Interviewer: The target is an archaeal cupin domain-containing protein: MGFKAVPYTDVELENVTEEGAEGAKIRWLISKKDQATRFAMRYFEIAEGGHSPLHTHPWEHEVFVMKGKCKVVCDGEESVLTEGGVIFVPENTKHNFQNIGEGELHFICVVPMMD

The starting nanobody, numbered sequentially, is: EVQLQESGGGLVQAGGSLRLSCAASGSSISLYMMGWYRQAPGKQREVVAVITRSGKAYYVDSVKGRFTISRDNAKNTVYLQMNSLKPEDTAVYYCNVLDDDGYEVVEWGKGTLVTVSS

Backbone model:
């Protein structure tokens, strides 16, 4: 697959299967499935009261909050962000993203490909 | 449909070394990114190391310079060499198969206990 230009809503919404996630769904907007080689762009939709897993990875995350109210925890530090919020999660930090608002939390998350 | 069996855990004194092995069956590990996670008592599972299909290795900061992940595709086995062990390394260690991008664990091993005494 080569060139791709579609509304994000055309990309399939999947359940997040990773242990520790609650109410989290993902769209793999741009990934290896599209022949991307350097970065994956992911769109997360987190239900009210939901969250991503609290975990550590040997890769960084670049996050843009699209909608809702996000509490990010990173190595015990907490920040709260809404639409337009920008979050950088350094590699090897323990983190999660929590929906502390009413309605859904949506954010874009870009991560490097490891291979 | 990959089955994973860890071995090599045990009791070791601080400063010591252990080598964990993860024997895979059902499919060749050459197809997969592989990893080691650990779970300390009362804590969540956490990533320790990831090794790509091409053999690039990534480590969390707490183990860099002390642990080495490797793979032997001919033996269908993944290893974790653990040197300069500390009491905080005490955990159950799990071998993993990772998804195509390396972000999500898709198969877990049974786990092997490592206890590091002071």
């Amino acid at each position: 697959m080569g060139f791709k230009a579609v509304p994000y809503t055309d990309v399939e919404l999947e359940n997040v299967t990773e242990e520790g996630a609650e109410g989290a769904k993902i769209r793999w907007l741009i990934s290896k499935k599209d022949q991307a080689t350097r970065f994956a762009m992911r769109y997360f939709e987190i239900a009210e009261g939901g969250h991503s897993p609290l975990h550590t990875h040997p890769w960084e995350h670049e996050v843009f909050v699209m909608k809702g109210k996000c509490k990010v925890v990173c190595d015990g530090e907490e920040s709260v962000l809404t639409e337009g919020g920008v979050i950088f999660v350094p590699e090897n930090t323990k983190h999660n993203f929590q929906n502390i608002g009413e309605g859904e939390l949506h954010f874009i998350c870009v991560v490097p490909m490891m291979d | 449909e990959v089955q994973l069996q860890e071995s090599g855990g045990g009791l070791v004194q601080a400063g010591g070394s252990l080598r964990l092995s993860c024997a895979a069956s059902g499919s060749s590990i050459s197809l997969y990114m592989m990893g080691w996670y650990r779970q300390a008592p009362g804590k969540q599972r956490e990533v320790v190391a990831v090794i790509t299909r091409s053999g690039k290795a990534y480590y969390v900061d707490s183990v860099k310079g002390r642990f080495t992940i490797s793979r032997d595709n001919a033996k269908n086995t993944v290893y974790l060499q653990m040197n300069s062990l500390k009491p905080e390394d005490t955990a159950v260690y799990y071998c993993n198969v990772l998804d195509d991008d390396g972000y999500e664990v898709v198969e877990w091993g049974k786990g092997t206990l490592v206890t590091v005494s002071s």

Designer: All structures and binding effects here are inferred by computation, not observed.

Interviewer: What does R53→H do in the binder's CDR2?

Designer: The starting design has no reliable pose, so its residues have no known partners. Predicted binding is essentially unchanged, and the pose stays uncertain.

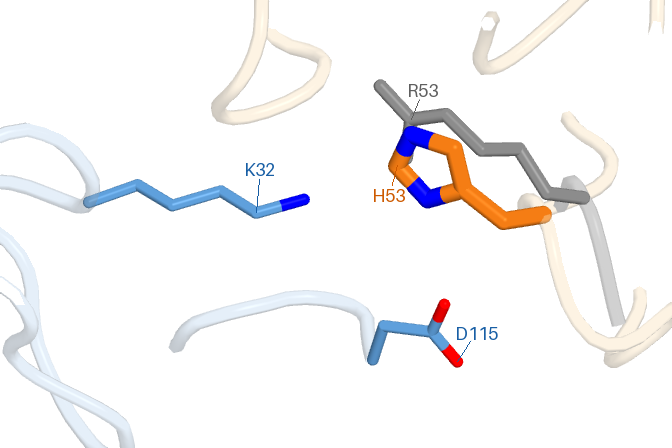
R53→H near target K32 and D115, with the old side chain gray, the new one orange and target residues blue. Throughout, dashed lines are the polar contacts of just the one model drawn; the text counts only contacts that most of the models share.

Interviewer: And S54→D in CDR2 with E104→R in CDR3?

Designer: The prediction is about level. R104 forms a salt bridge with target E14, while D54 sits near the like-charged target D115, so attraction and repulsion may cancel.

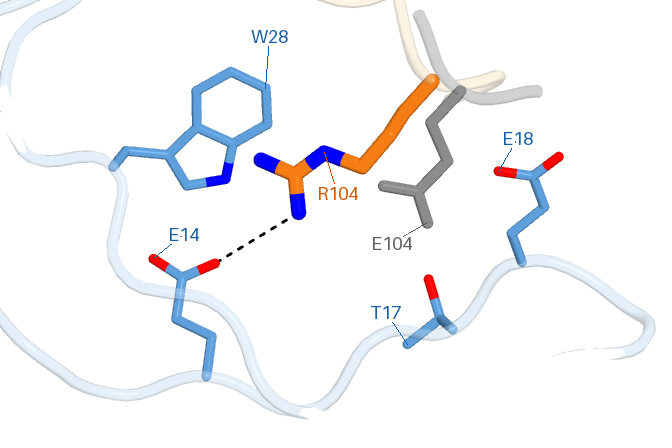
E104→R with target E14, T17, E18 and W28.

Interviewer: What about T52→K in CDR2?

Designer: It is computed to be unfavorable, with no dependable pose to explain why.

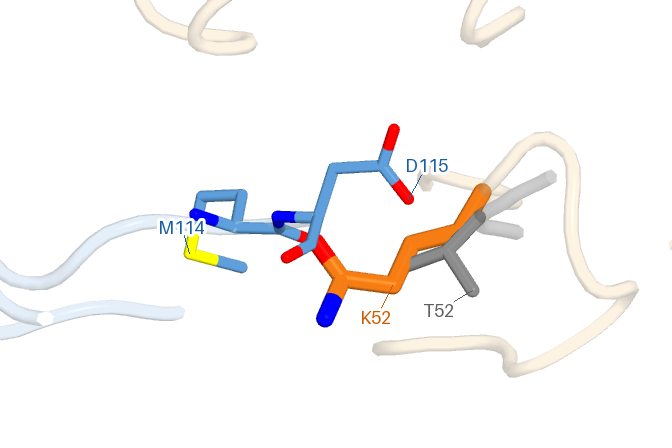
T52→K with target M114 and D115.

Interviewer: Suppose Y58→D in CDR2 joins D100→T and D101→P in CDR3.

Designer: That comes out behind in the prediction. The pose is unresolved, and no single swap can be blamed.

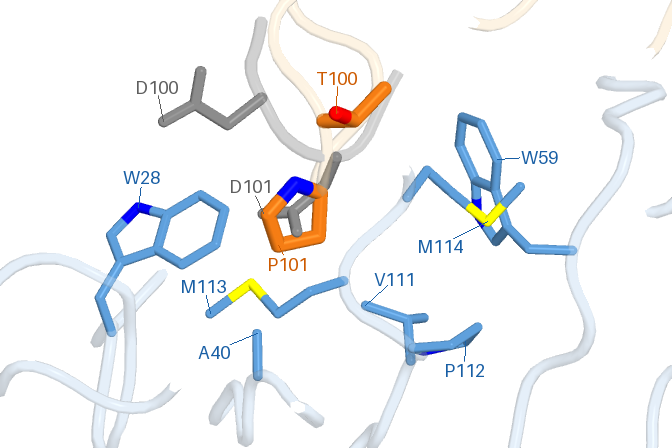
D101→P and D100→T, with the old binder overlaid on the new pose, near target W28, W59 and V111 to M114.

Interviewer: How about two aromatics, K56→F in CDR2 and D100→W in CDR3?

Designer: Predicted binding is reduced. The added rings bring no clear pose.

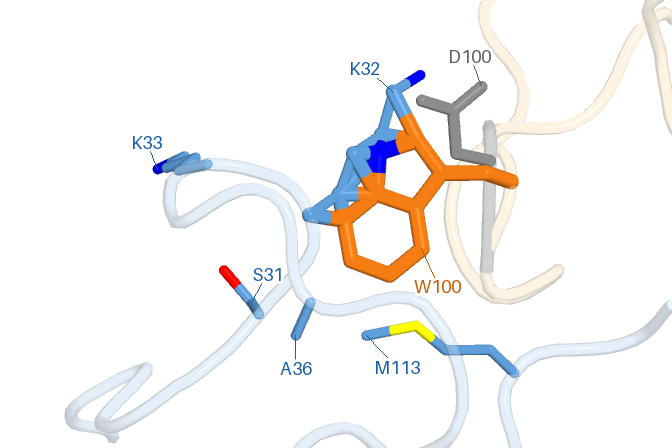
D100→W, with the old binder overlaid on the new pose, near target S31, K32, K33 and M113.

Interviewer: And Y59→F in the binder's CDR2?

Designer: Removing that hydroxyl leaves predicted binding about the same and the pose unsettled.

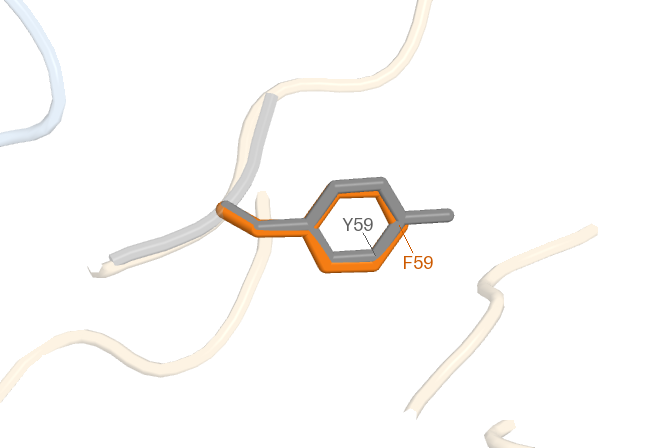
Y59→F, with no target residue close enough to draw.

Interviewer: What of the same swap in CDR3, Y103→F?

Designer: The prediction hardly moves, and the binder's placement remains doubtful.

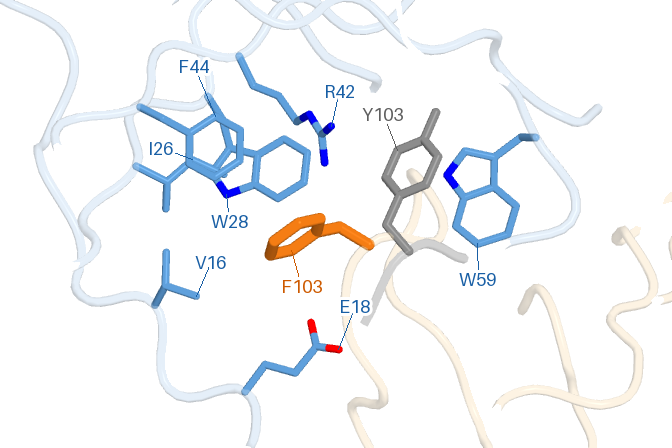
Y103→F with target W28, R42, F44 and W59.

Interviewer: And a charge there, Y103→E?

Designer: That is a predicted loss. This position may prefer a nonpolar side chain, though there is no firm pose to check.

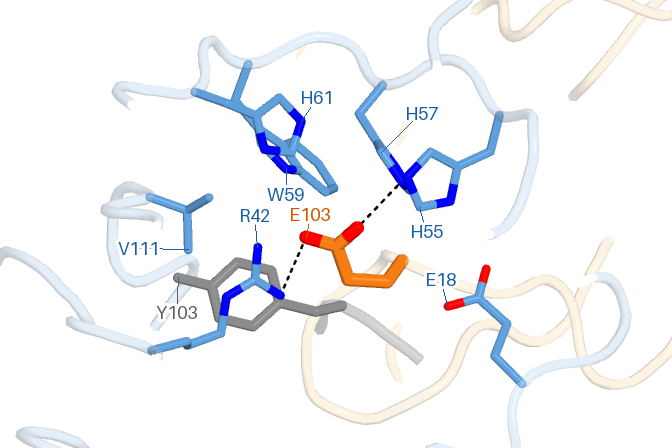
Y103→E with target E18, R42, W59 and V111.

Interviewer: What about Y103→P with E104→M?

Designer: The pair gives a large predicted gain and replaces the start as the best design so far. P103 rests against target W59, and M104 against target V16, E18 and F44. Trading glutamate for methionine plausibly suits a partly hydrophobic patch with an acid beside it, but the swaps share the credit.

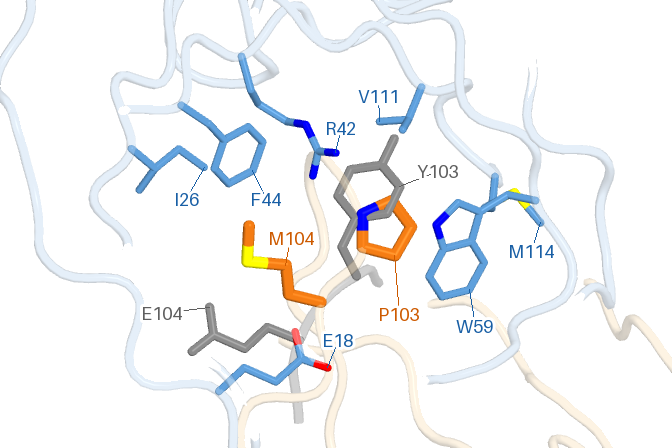
Y103→P and E104→M with target E18, I26, F44 and W59.

Interviewer: From there, what do M34→V in CDR1, R53→W and P103→F do?

Designer: M34 has no lasting target contact. R53 makes a backbone hydrogen bond to target D115 but lies near the positive target K32, and P103 touches target W59. Predicted binding is greatly improved, and all three swaps carry forward.

F103 spreads across target W28, W59, V111, P112 and M113, apparently filling a hydrophobic pocket. W53 lies against target D115 without the charge repulsion, while V34 makes no steady contact. Binder D100 trades its salt bridge to target K32 for a backbone hydrogen bond, and binder V105 gains one to target E18. Since Y103→F alone changes little, the ring probably depends on the surrounding swaps.

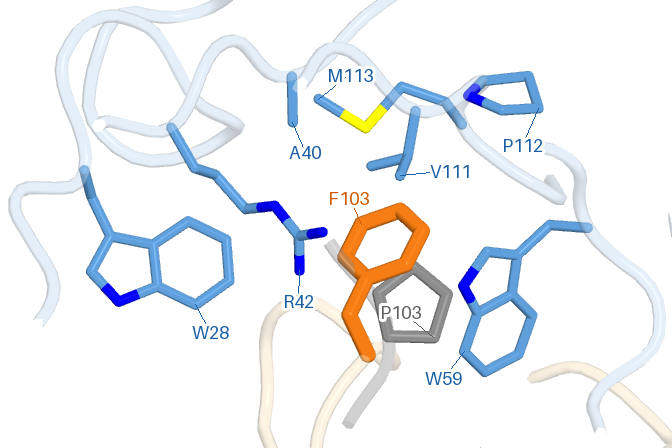
P103→F with target W28, W59, V111, P112 and M113.

Interviewer: What does V105→I do in CDR3?

Designer: V105 leans on target E18 and bonds to it through the backbone. The swap is computed to be strongly unfavorable. I105 loses both contacts, and binder D100 loses its bond to target K32. One extra carbon may be enough to shift the loop.

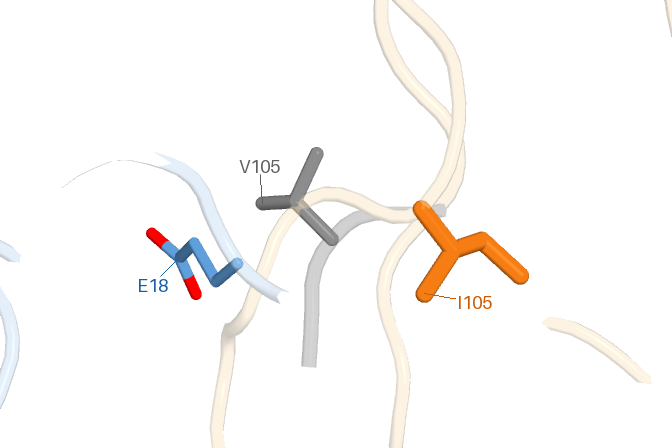
V105→I with target E18.

Interviewer: And S54→T with Y58→F?

Designer: S54 hydrogen-bonds to target D115. Y58 covers target P58 and M114 and bonds to the latter's backbone. The pair comes out far behind in the prediction. F58 keeps the packing but lacks the bonding hydroxyl, and T54 only grazes D115. The lost hydrogen bonds are the likely cost.

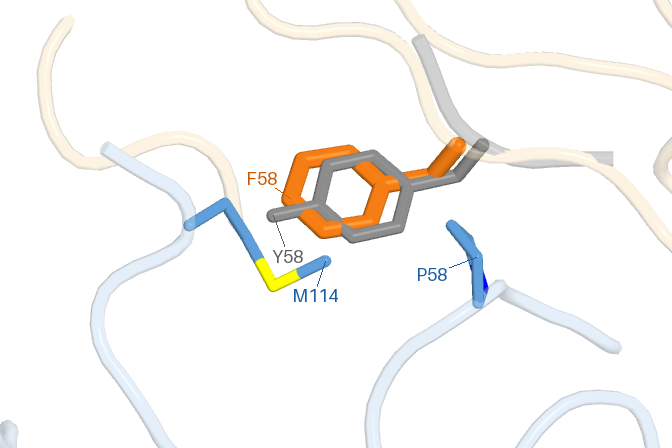
Y58→F with target P58 and M114.

Interviewer: What happens with T52→Y, W53→K and D101→A?

Designer: T52 touches target M114 and hydrogen-bonds to target D115, W53 rests on D115, and D101 meets target W28. There is a large predicted loss, and the pose becomes unreliable. Tyrosine may be too bulky for threonine's place, though any of these swaps could contribute.

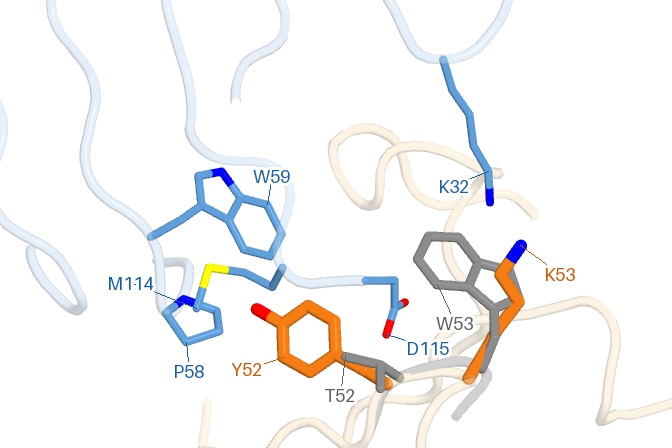
T52→Y and W53→K with target K32, M114 and D115.

Interviewer: How about V50→F in CDR2, with Y58→M and V105→R?

Designer: V50 and Y58 both touch target P58, Y58 also holds target M114, and V105 meets target E18. Predicted binding is sharply reduced, leaving no trustworthy pose. Enlarging both valines may crowd the interface, and methionine cannot supply tyrosine's hydroxyl.

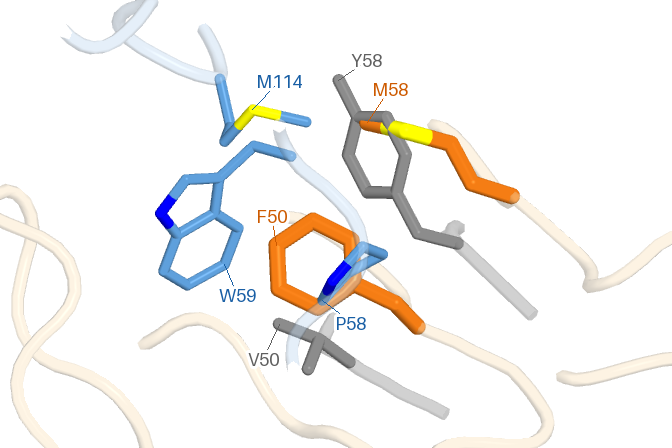
Y58→M and V50→F with target P58, W59 and M114.

Interviewer: And D101→N alone?

Designer: D101 lies against target W28. The swap is computed to be strongly favorable and joins the best design so far. N101 touches the same tryptophan, and binder M104 loses target I26, so contacts don't explain the gain. A neutral amide may be cheaper to shield from water beside the ring than a charged carboxylate.

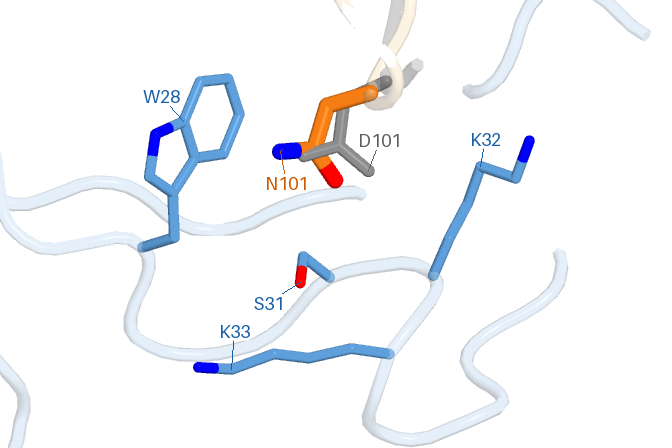
D101→N with target W28, S31, K32 and K33.

Interviewer: What do Y58→F, Y59→K and F103→L do to that design?

Designer: Y58 bonds to the backbone of target M114, Y59 brushes target N92, and F103 occupies the pocket by target W28 and W59. Together they bring a large predicted loss. The hydroxyl's bond disappears, K59 finds no regular partner, and L103 reaches target R42 but gives up P112 and M113. Binder L98 and M104 also lose target W59 and F44, respectively, suggesting a looser CDR3 fit.

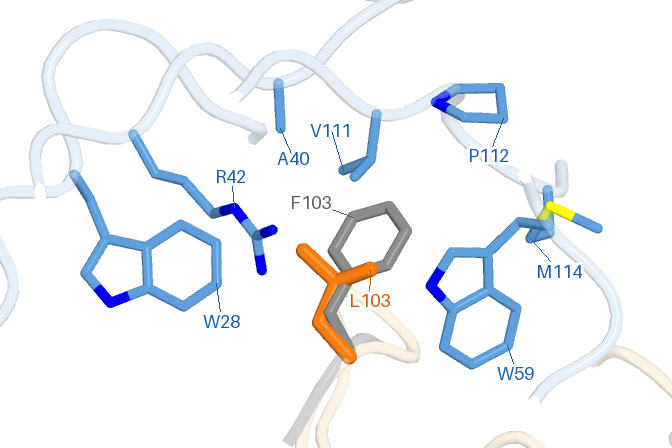
F103→L with target W28, R42, W59, V111 and P112.

Interviewer: And W53→R, F103→Y and M104→R?

Designer: W53 lies against target K32 and D115, F103 sits in its pocket, and M104 covers target V16, W28 and F44. This set falls far behind in the prediction. R53 again faces the like-charged K32. Y103 bonds to the backbone of target P112 but leaves W59 and M113, while R104 abandons its patch and just skims target T17. The binder's framework also loses bonds to target T56 and E19. Polar groups seem poor substitutes for this packing.

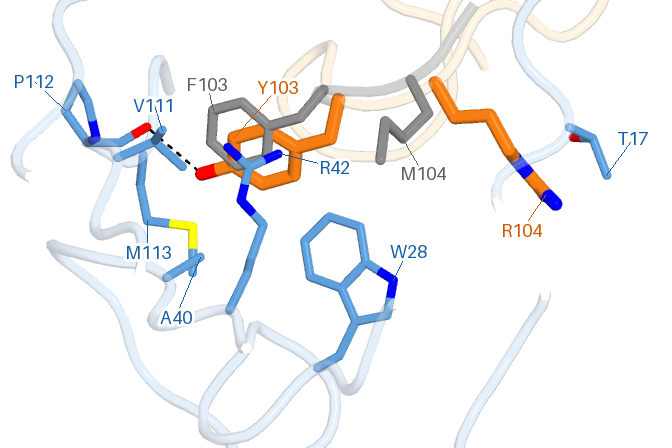
F103→Y and M104→R with target T17, W28, V111, P112 and M113.

Interviewer: What about T52→R and W53→K, with D99→V in CDR3?

Designer: T52 and W53 meet target D115, W53 also touches target K32, and D99 lightly contacts target W28. Predicted binding drops steeply, with no credible pose. Despite the acidic D115, long positive side chains may crowd this spot and repel K32.

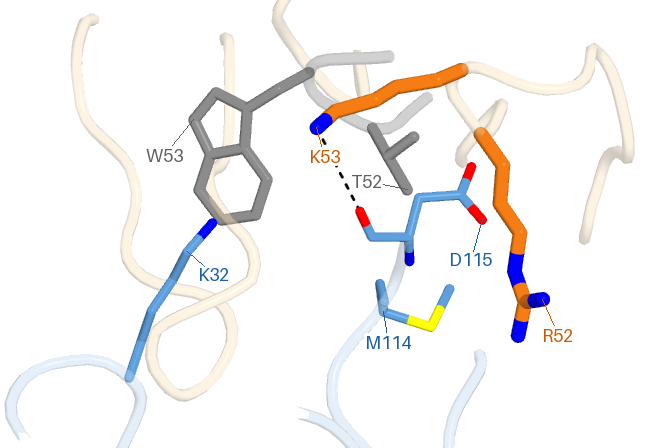
T52→R and W53→K with target K32, M114 and D115.

Interviewer: And F103→W with V105→Y?

Designer: F103 fills the pocket between target W28 and W59, and V105 holds target E18. The pair is computed to be very unfavorable, and the pose is no longer dependable. One or both replacements may be too large.

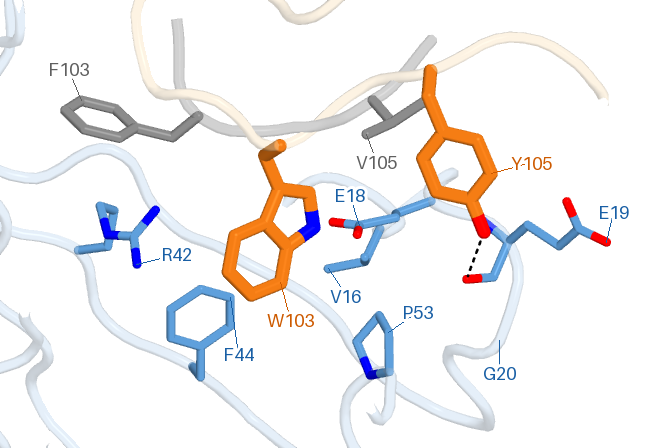
F103→W and V105→Y with target V16, E18, R42 and F44.

Interviewer: Which design is best overall?

Designer: The one carrying M34→V, R53→W, D101→N, Y103→F and E104→M comes out far ahead of the start in the prediction, with a confidently modelled interface: EVQLQESGGGLVQAGGSLRLSCAASGSSISLYMVGWYRQAPGKQREVVAVITWSGKAYYVDSVKGRFTISRDNAKNTVYLQMNSLKPEDTAVYYCNVLDDNGFMVVEWGKGTLVTVSS

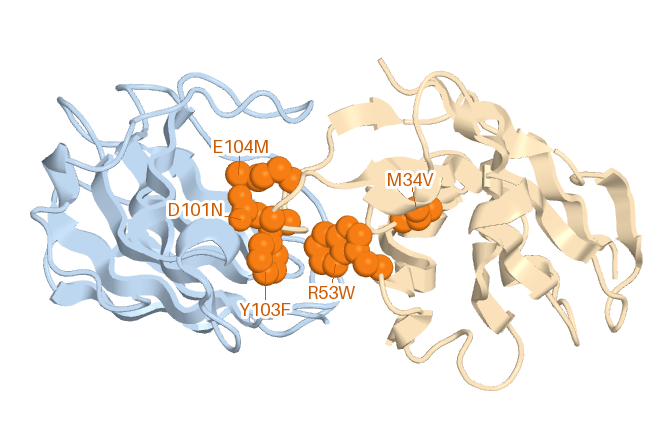
The final complex, with the target pale blue, the binder pale orange and side chains that differ from the start as orange spheres.

Interviewer: What does this target want from a binder?

Designer: The predictions favor a close-fitting, largely nonpolar CDR3 contact surface: phenylalanine at 103 among target W28, W59 and V111 to M113, and methionine at 104 against target V16, W28 and F44. They favor neutral asparagine over aspartate at 101, and valine over isoleucine at 105, beside target E18.

In CDR2, they favor small hydroxyl side chains, T52 and S54, bonding to target D115, with W53 alongside and Y58 bonding to the backbone of target M114. The framework adds support, with binder Y37 and V47 meeting target T56, and binder R45 and W108 meeting target E19.

They disfavor positive charge at 52 and 53, a charged residue at 104, extra bulk at 103 or 105, and losing the hydroxyl at 58. Only the preferences at 101 and 105 come from single swaps within a defined pose, so the rest are less certain.